The binder covers a largely helical, hydrophobic face of a polyketide cyclase from the Telluria group, where leucines and aromatic rings lie between arginines and other polar side chains. The binder's first helix runs along this face, its second sits alongside, and its third touches one edge.

Target sequence: MNIAQTERIIDADIAEVWEKVCFYEEVKGRPNWFLRWALPLPVRTVGDHKTVGTLCRCEYGDQQFILKRITRSSHNAALEFSVTQASEQFQRHLALLGGSIYLSRLPDGRTLVSMATSYAPKGADNMLRRFLVDQVIRSMHRFVMGDMANSIRHARKAQPANC

Starting binder: SSELEDIIELVTILLSNYAEDGEDIKEVIKKILKKFKKQFPDLSDKELKKIVKRIIKKLKKRIEDGEDVQQIAVILLEVADEVLKED

The predicted pose of the binder on its target:
């Protein structure tokens, strides 16, 4: 079992970030074409990310999907899941096993996000393939966390002044 | 072989993303080429350089910004020479 982990600080309160983690329905912005080849970008997520045992469906382009079972949901702290099923495109270079998102409140009010993905390699398991797959997954983490940060900034600009 | 072609494709994918992210791509390329040489020890210096040129050609098809492709290509060729000289 291999684990790829990425951390990023998001300039938002932990409750705002947790809301995006729980109700992350679509990736917005310019998807990197390379993520579309190796790991299709999520178009929509269906299901409740808050309830342990819930089955959540992340939908991607070209009829691609991942089914996740929520294995831990701690408010403002942690979401963990296992991958129960993944469509063919996700299984080309690796077998996705599960993932986690941990949140920590920083002293200055910002949020540290730690995103991890567990996987099994496909094909020859060697140092070069492990490095390349790890870097591709970390790039996807950075894109998703960047999209979360952008979504929060967009929502702030759209809010009435009395919120 | 199929393994070599998979690795070339993964390298091309990863480097395409670095052109957009603006991270320190030289250190990543150095790690890739050192690991590549270790994984395929029977490749001659000439064969490794051919593979690097194939990756550059694939990048030109995938990256819209020609200056980004040229920058990556220069770094790939420079680091390949450095890695080959370390033996």
């Amino acid at each position: 079992m291999n684990i790829a982990q990425t951390e990023r600080i998001i300039d938002a309160d932990i409750a705002e970030v947790w809301e995006k983690v729980c109700f992350y329905e679509e990736v917005k912005g310019r998807p990197n074409w390379f993520l579309r080849w190796a790991l299709p970008l999520p178009v929509r997520t269906v299901g409740d990310h808050k309830t342990v045992g819930t089955l959540c469906r992340c939908e991607y382009g070209d009829q691609q999907f991942i089914l996740k079972r929520i294995t831990r949901s701690s408010h403002n702290a942690a979401l963990e899941f296992s991958v129960t099923q993944a469509s063919e495109q996700f299984q080309r270079h690796l077998a996705l096993l599960g993932g986690s998102i941990y949140l920590s409140r920083l002293p200055d009010g910002r949020t540290l996000v730690s995103m991890a993905t567990s996987y099994a390699p496909k094909g020859a398991d060697n140092m070069l393939r492990r490095f390349l797959v790890d870097q591709v997954i970390r790039s996807m983490h950075r894109f998703v966390m960047g999209d979360m940060a952008n979504s929060i900034r967009h929502a702030r600009k759209a809010q009435p002044a009395n919120c | 072989s199929s393994e070599l072609e998979d690795i070339i494709e993964l390298v091309t994918i990863l480097l395409s993303n670095y052109a957009e992210d603006g991270e320190d791509i030289k250190e990543v390329i150095k790690k890739i080429l050192k690991k590549f040489k270790k994984q395929f020890p029977d490749l001659s210096d000439k064969e490794l350089k051919k593979i690097v040129k194939r990756i550059i050609k694939k990048l030109k098809k995938r990256i819209e910004d020609g200056e980004d492709v040229q920058q990556i290509a220069v770094i790939l060729l420079e680091v390949a020479d450095e890695v080959l000289k370390e033996d």

The structures and binding outcomes here all come from computation, and none has been measured. Each mutant is built on and compared with the reference, the best design so far.

The first mutant is V11L/S16L, both in the binder's first helix. V11 rests on target L132, and S16 grazes target N32 and F34. It ranks far worse and has no reliable pose, so the contacts cannot show which leucine is responsible.

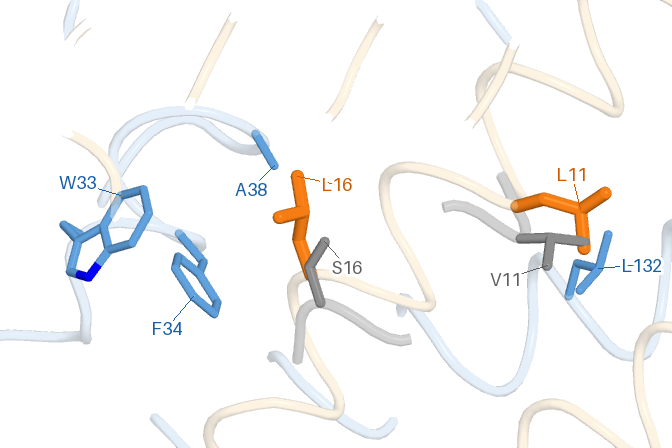
V11L and S16L near target W33, F34, A38 and L132, with old side chains gray, new ones orange and target residues blue. Only one of the repeated predictions is pictured each time, with dashes for its possible hydrogen bonds; the text follows the consensus of the predictions, so the two can differ.

V11S/N17L trades the valine on target L132 for serine and replaces an asparagine that hydrogen-bonds to target N32 and S139 and lies against F34. Predicted binding is much weaker. Again the model cannot place the binder confidently, leaving the cause open.

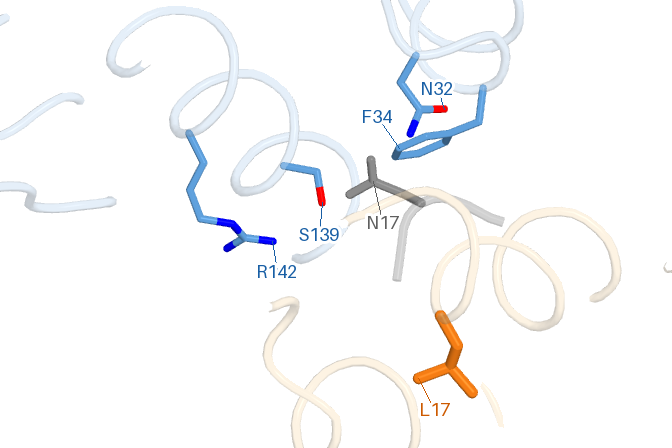
N17L, overlaid on the reference pose, with target N32, F34, S139 and R142.

S16T/E20V puts branched side chains at two peripheral positions, S16 brushing target N32 and F34, and E20 brushing R30 and N32. This ranks far worse, with no dependable pose. Such light contacts do not explain so large a drop.

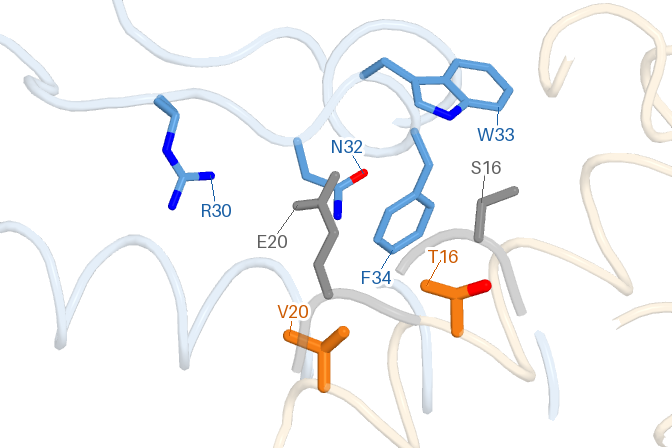
S16T and E20V, overlaid on the reference pose, with target R30, N32, W33 and F34.

R62V shortens an arginine in the binder's third helix that lies against target W33. The substitution is expected to enhance affinity and becomes the reference. The valine hardly reaches W33, but binder I63 now meets that ring. Binder E3 gains a salt bridge to target R129 and E9 a hydrogen bond to H93, while Y18 loses its bond to Q135. Removing the long, charged side chain may let the whole binder settle differently.

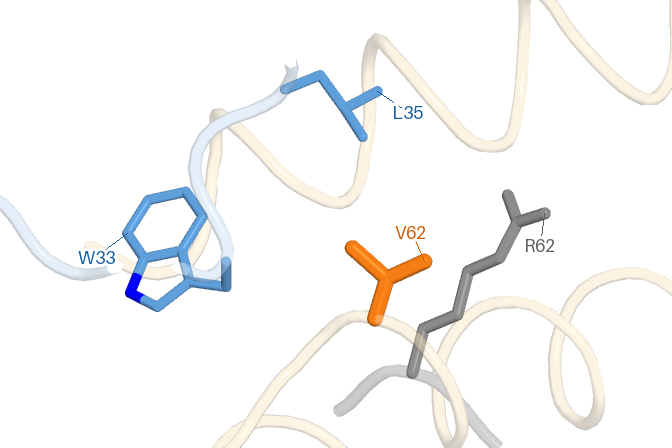
R62V beside target W33 and L35.

In L10I/E20Y, the binder's leucine sits among target H93, L132 and V133, and its glutamate now skims W33. The ranking is about the same, so the reference stays. I10 keeps H93 and L132 and exchanges V133 for R129, Y20 leans on R30, and I63 leaves W33. Gains and losses may simply balance.

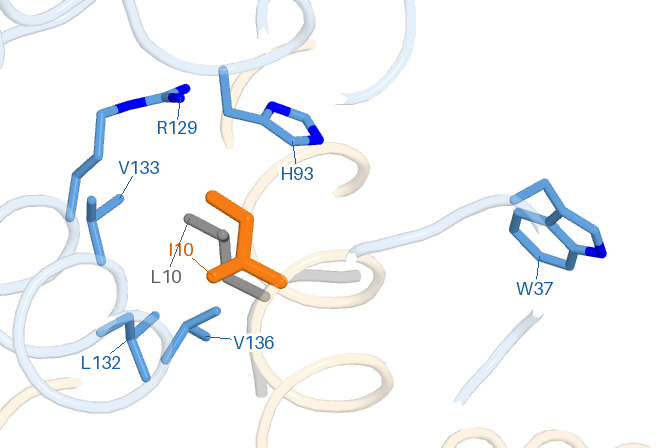
L10I among target W37, H93, R129, L132, V133 and V136.

V11W/E20V enlarges the valine on target L132 and again replaces the glutamate near W33. Predicted affinity is essentially unchanged, and neither is kept. The tryptophan only brushes L132, while V20 reaches target F143. Position 11 evidently has room for bulk and E20V is tolerated here, which casts suspicion on position 16 in the earlier drops.

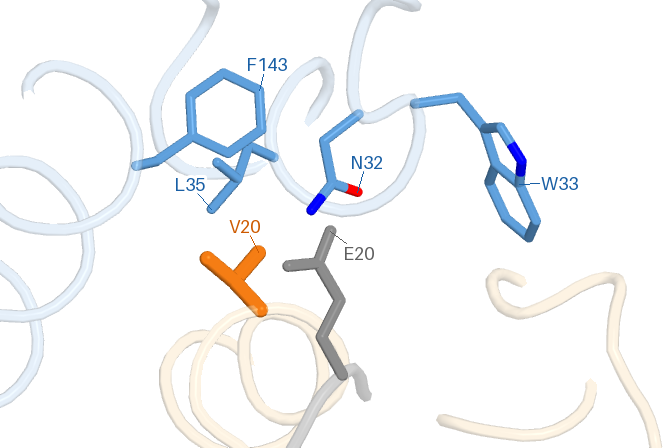
E20V with target N32, W33, L35 and F143.

E20I/K35L removes two binder charges, the glutamate by target W33 and a second-helix lysine lying across target L128 and F131. The mutant is predicted to bind more tightly, and both substitutions are carried forward. I20 has no persistent contact, whereas the new leucine keeps both of the lysine's partners and adds M127. Leucine plausibly suits this greasy patch better, though the two substitutions are not separated.

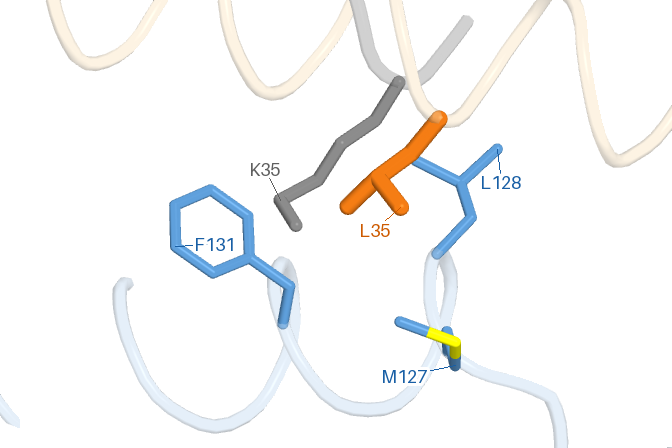
K35L against target M127, L128 and F131.

L14I/Y18L alters the binder's contacts around target Q135. L14 lies against it and V136, and Y18 hydrogen-bonds to it again in the current reference. The pair ranks worse. I14 keeps its partners and adds L132, but L18 loses touch with the target. The missing bond could matter, although R62V improved without it, so the isoleucine's branched shape may also contribute.

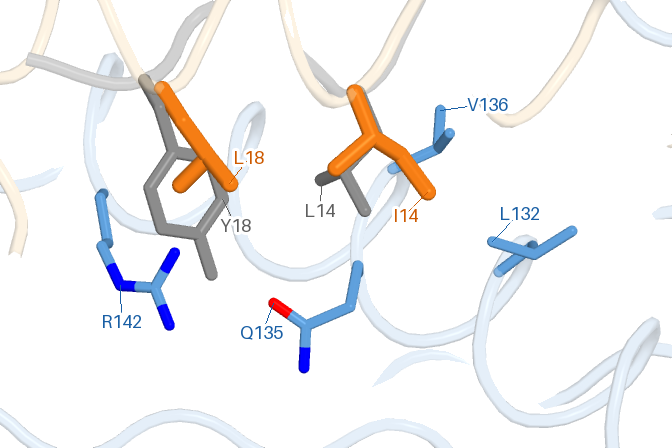
L14I and Y18L with target L132, Q135, V136 and R142.

L14F/V28A places a ring where binder L14 meets target Q135 and V136, and trims a second-helix valine that touches F131. It is expected to reduce affinity. F14 holds only Q135, and A28 no longer reaches the target. Binder L35 also loses F131 and Q39 loses L128, suggesting that either substitution, or both, loosens the second helix from its patch.

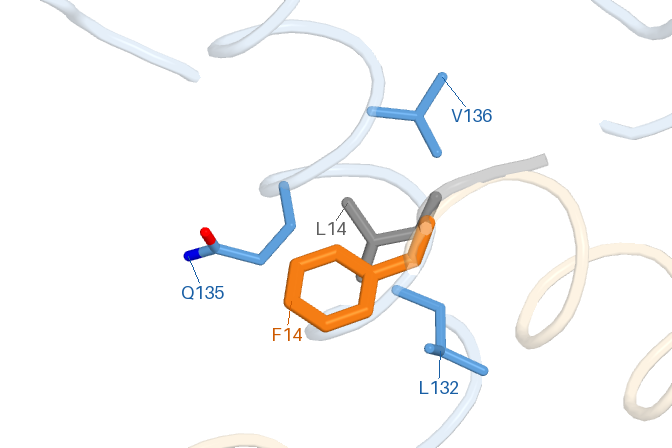
L14F beside target L132, Q135 and V136.

E3A/E9F replaces two glutamates early in the binder's first helix. E3 hydrogen-bonds to target N126 and pairs with R129, while E9 pairs with R92 and hydrogen-bonds to H93. Binding is predicted to weaken. A3 makes no steady contact, F9 merely rests on H93, and binder L10 loses that histidine. Nonpolar side chains probably cannot compensate for two salt bridges on this basic edge.

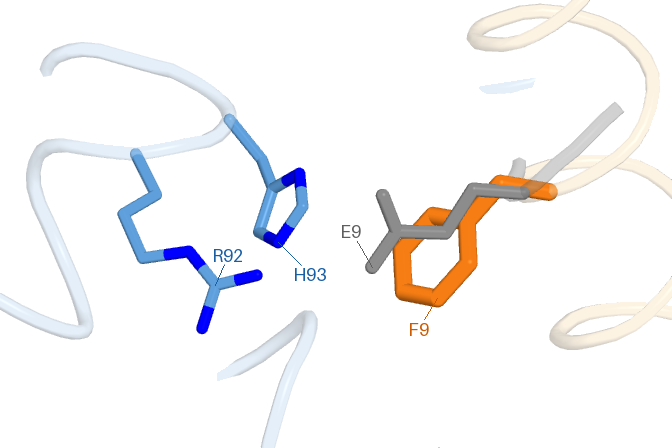
E9F with target R92 and H93.

E3S changes only the glutamate that engages target N126 and R129. It ranks worse. Serine holds neither partner, so hydrogen-bonding ability alone seems insufficient, and the position probably needs glutamate's reach and charge.

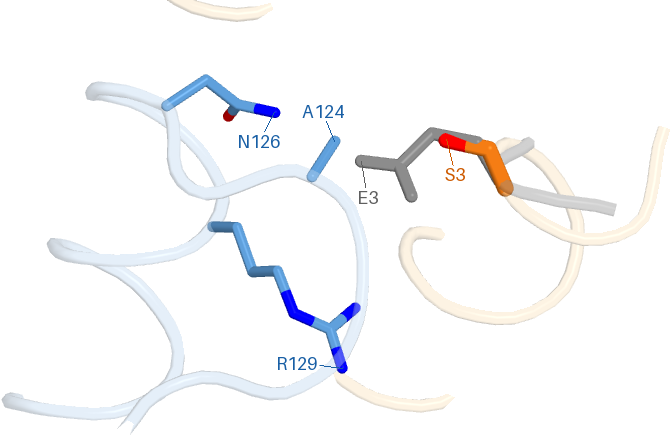
E3S near target A124, N126 and R129.

I7L/D21N changes both ends of the binder's first helix. I7 nestles against target L128, R129 and L132, and D21 has no lasting contact. The mutant ranks better and becomes the reference. L7 keeps the same partners, while N21 hydrogen-bonds to the backbone of target S139 and lies against F143. Binder N17 regains its bond to S139, and I20 meets F34. An amide can donate a hydrogen bond to a backbone carbonyl where a charged aspartate cannot, which may explain the gain, but L7 could share the credit.

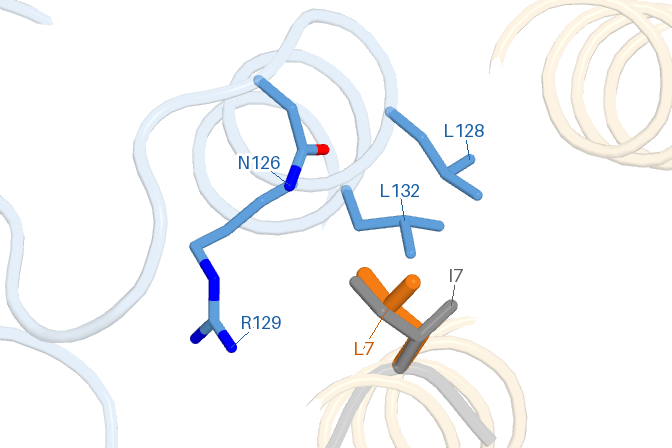
I7L among target N126, L128, R129 and L132.

I13L/L14A concerns the middle of that helix, where I13 touches target W37, A38 and V136, and L14 covers Q135 and V136. The prediction is for weaker binding. L13 loses W37, and A14 only grazes L132 and V136. Binder N17 loses its bond to S139, N21 leaves F143 and V28 leaves F131. Thinner packing at the center probably unsettles the surrounding contacts.

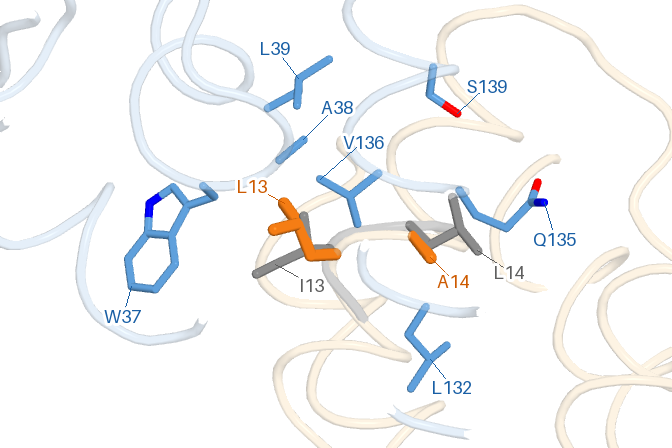
I13L and L14A with target W37, A38, L39, L132, Q135, V136 and S139.

N17L, now on its own, replaces the binder asparagine bonded to target S139. It ranks level with the reference and is not adopted. The leucine lies against target V136, S139 and M140, while binder V62 loses W37. Hydrophobic contact apparently makes up for the hydrogen bond.

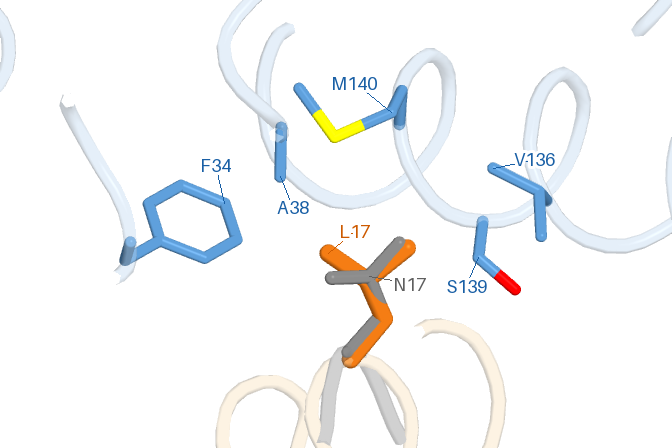
N17L with target F34, A38, V136, S139 and M140.

V11S alone shrinks the binder valine resting on target L132. Predicted affinity hardly moves, and the reference stands. Serine just brushes L132. Binder E3, I20 and V62 pick up target A124, L35 and F34 respectively, while Y18 loses its bond to Q135 and I32 leaves F131. Since V11S and N17L are each tolerated here, their earlier drop presumably reflects the combination or the less favorable starting background.

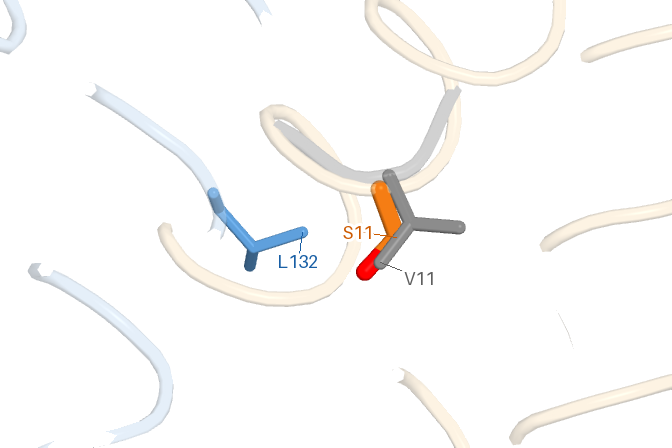
V11S beside target L132.

The best design overall carries I7L/E20I/D21N/K35L/R62V. It ranks far better than the start, and its interface is predicted with confidence.

Final binder: SSELEDLIELVTILLSNYAINGEDIKEVIKKILKLFKKQFPDLSDKELKKIVKRIIKKLKKVIEDGEDVQQIAVILLEVADEVLKED

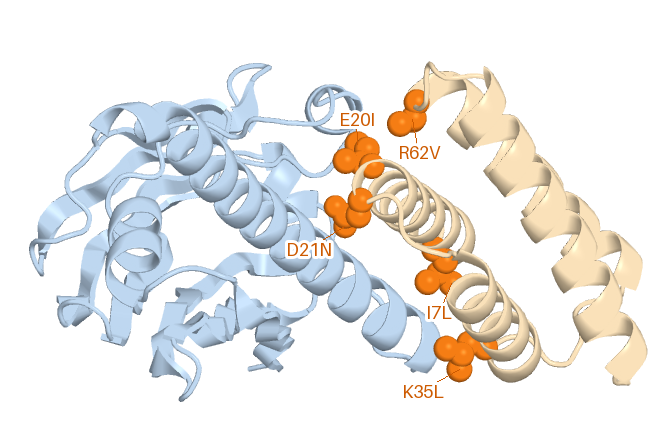
The final complex, with the target pale blue, the binder pale orange and side chains that differ from the start as orange spheres.

The predictions favor a hydrophobic center with polar anchors at either end. Binder L7, L10, I13 and L14 cover the strip running from target L128 and L132 to V136 and W37, and medium-sized aliphatic side chains suit it. On the second helix, nonpolar V28, I32, L35 and F36 cover target F131 and L128. At one end, the models favor glutamates at binder 3 and 9 against target R129 and R92, with the clearest evidence for 3, and D6 also pairs with R129. At the other, binder N21 bonds to the target's S139 backbone, I20 lies among R30, W33, F34 and F143, and E23 pairs with R142. Valine is preferred to arginine at binder 62, near target W33 and W37, while positions 11 and 17 are more forgiving in the improved designs.

The predictions argue against removing the acidic anchors or thinning the central packing. Every mutant that replaces binder L14 or enlarges S16 ranks worse, so both are best left alone, although neither is ever changed by itself.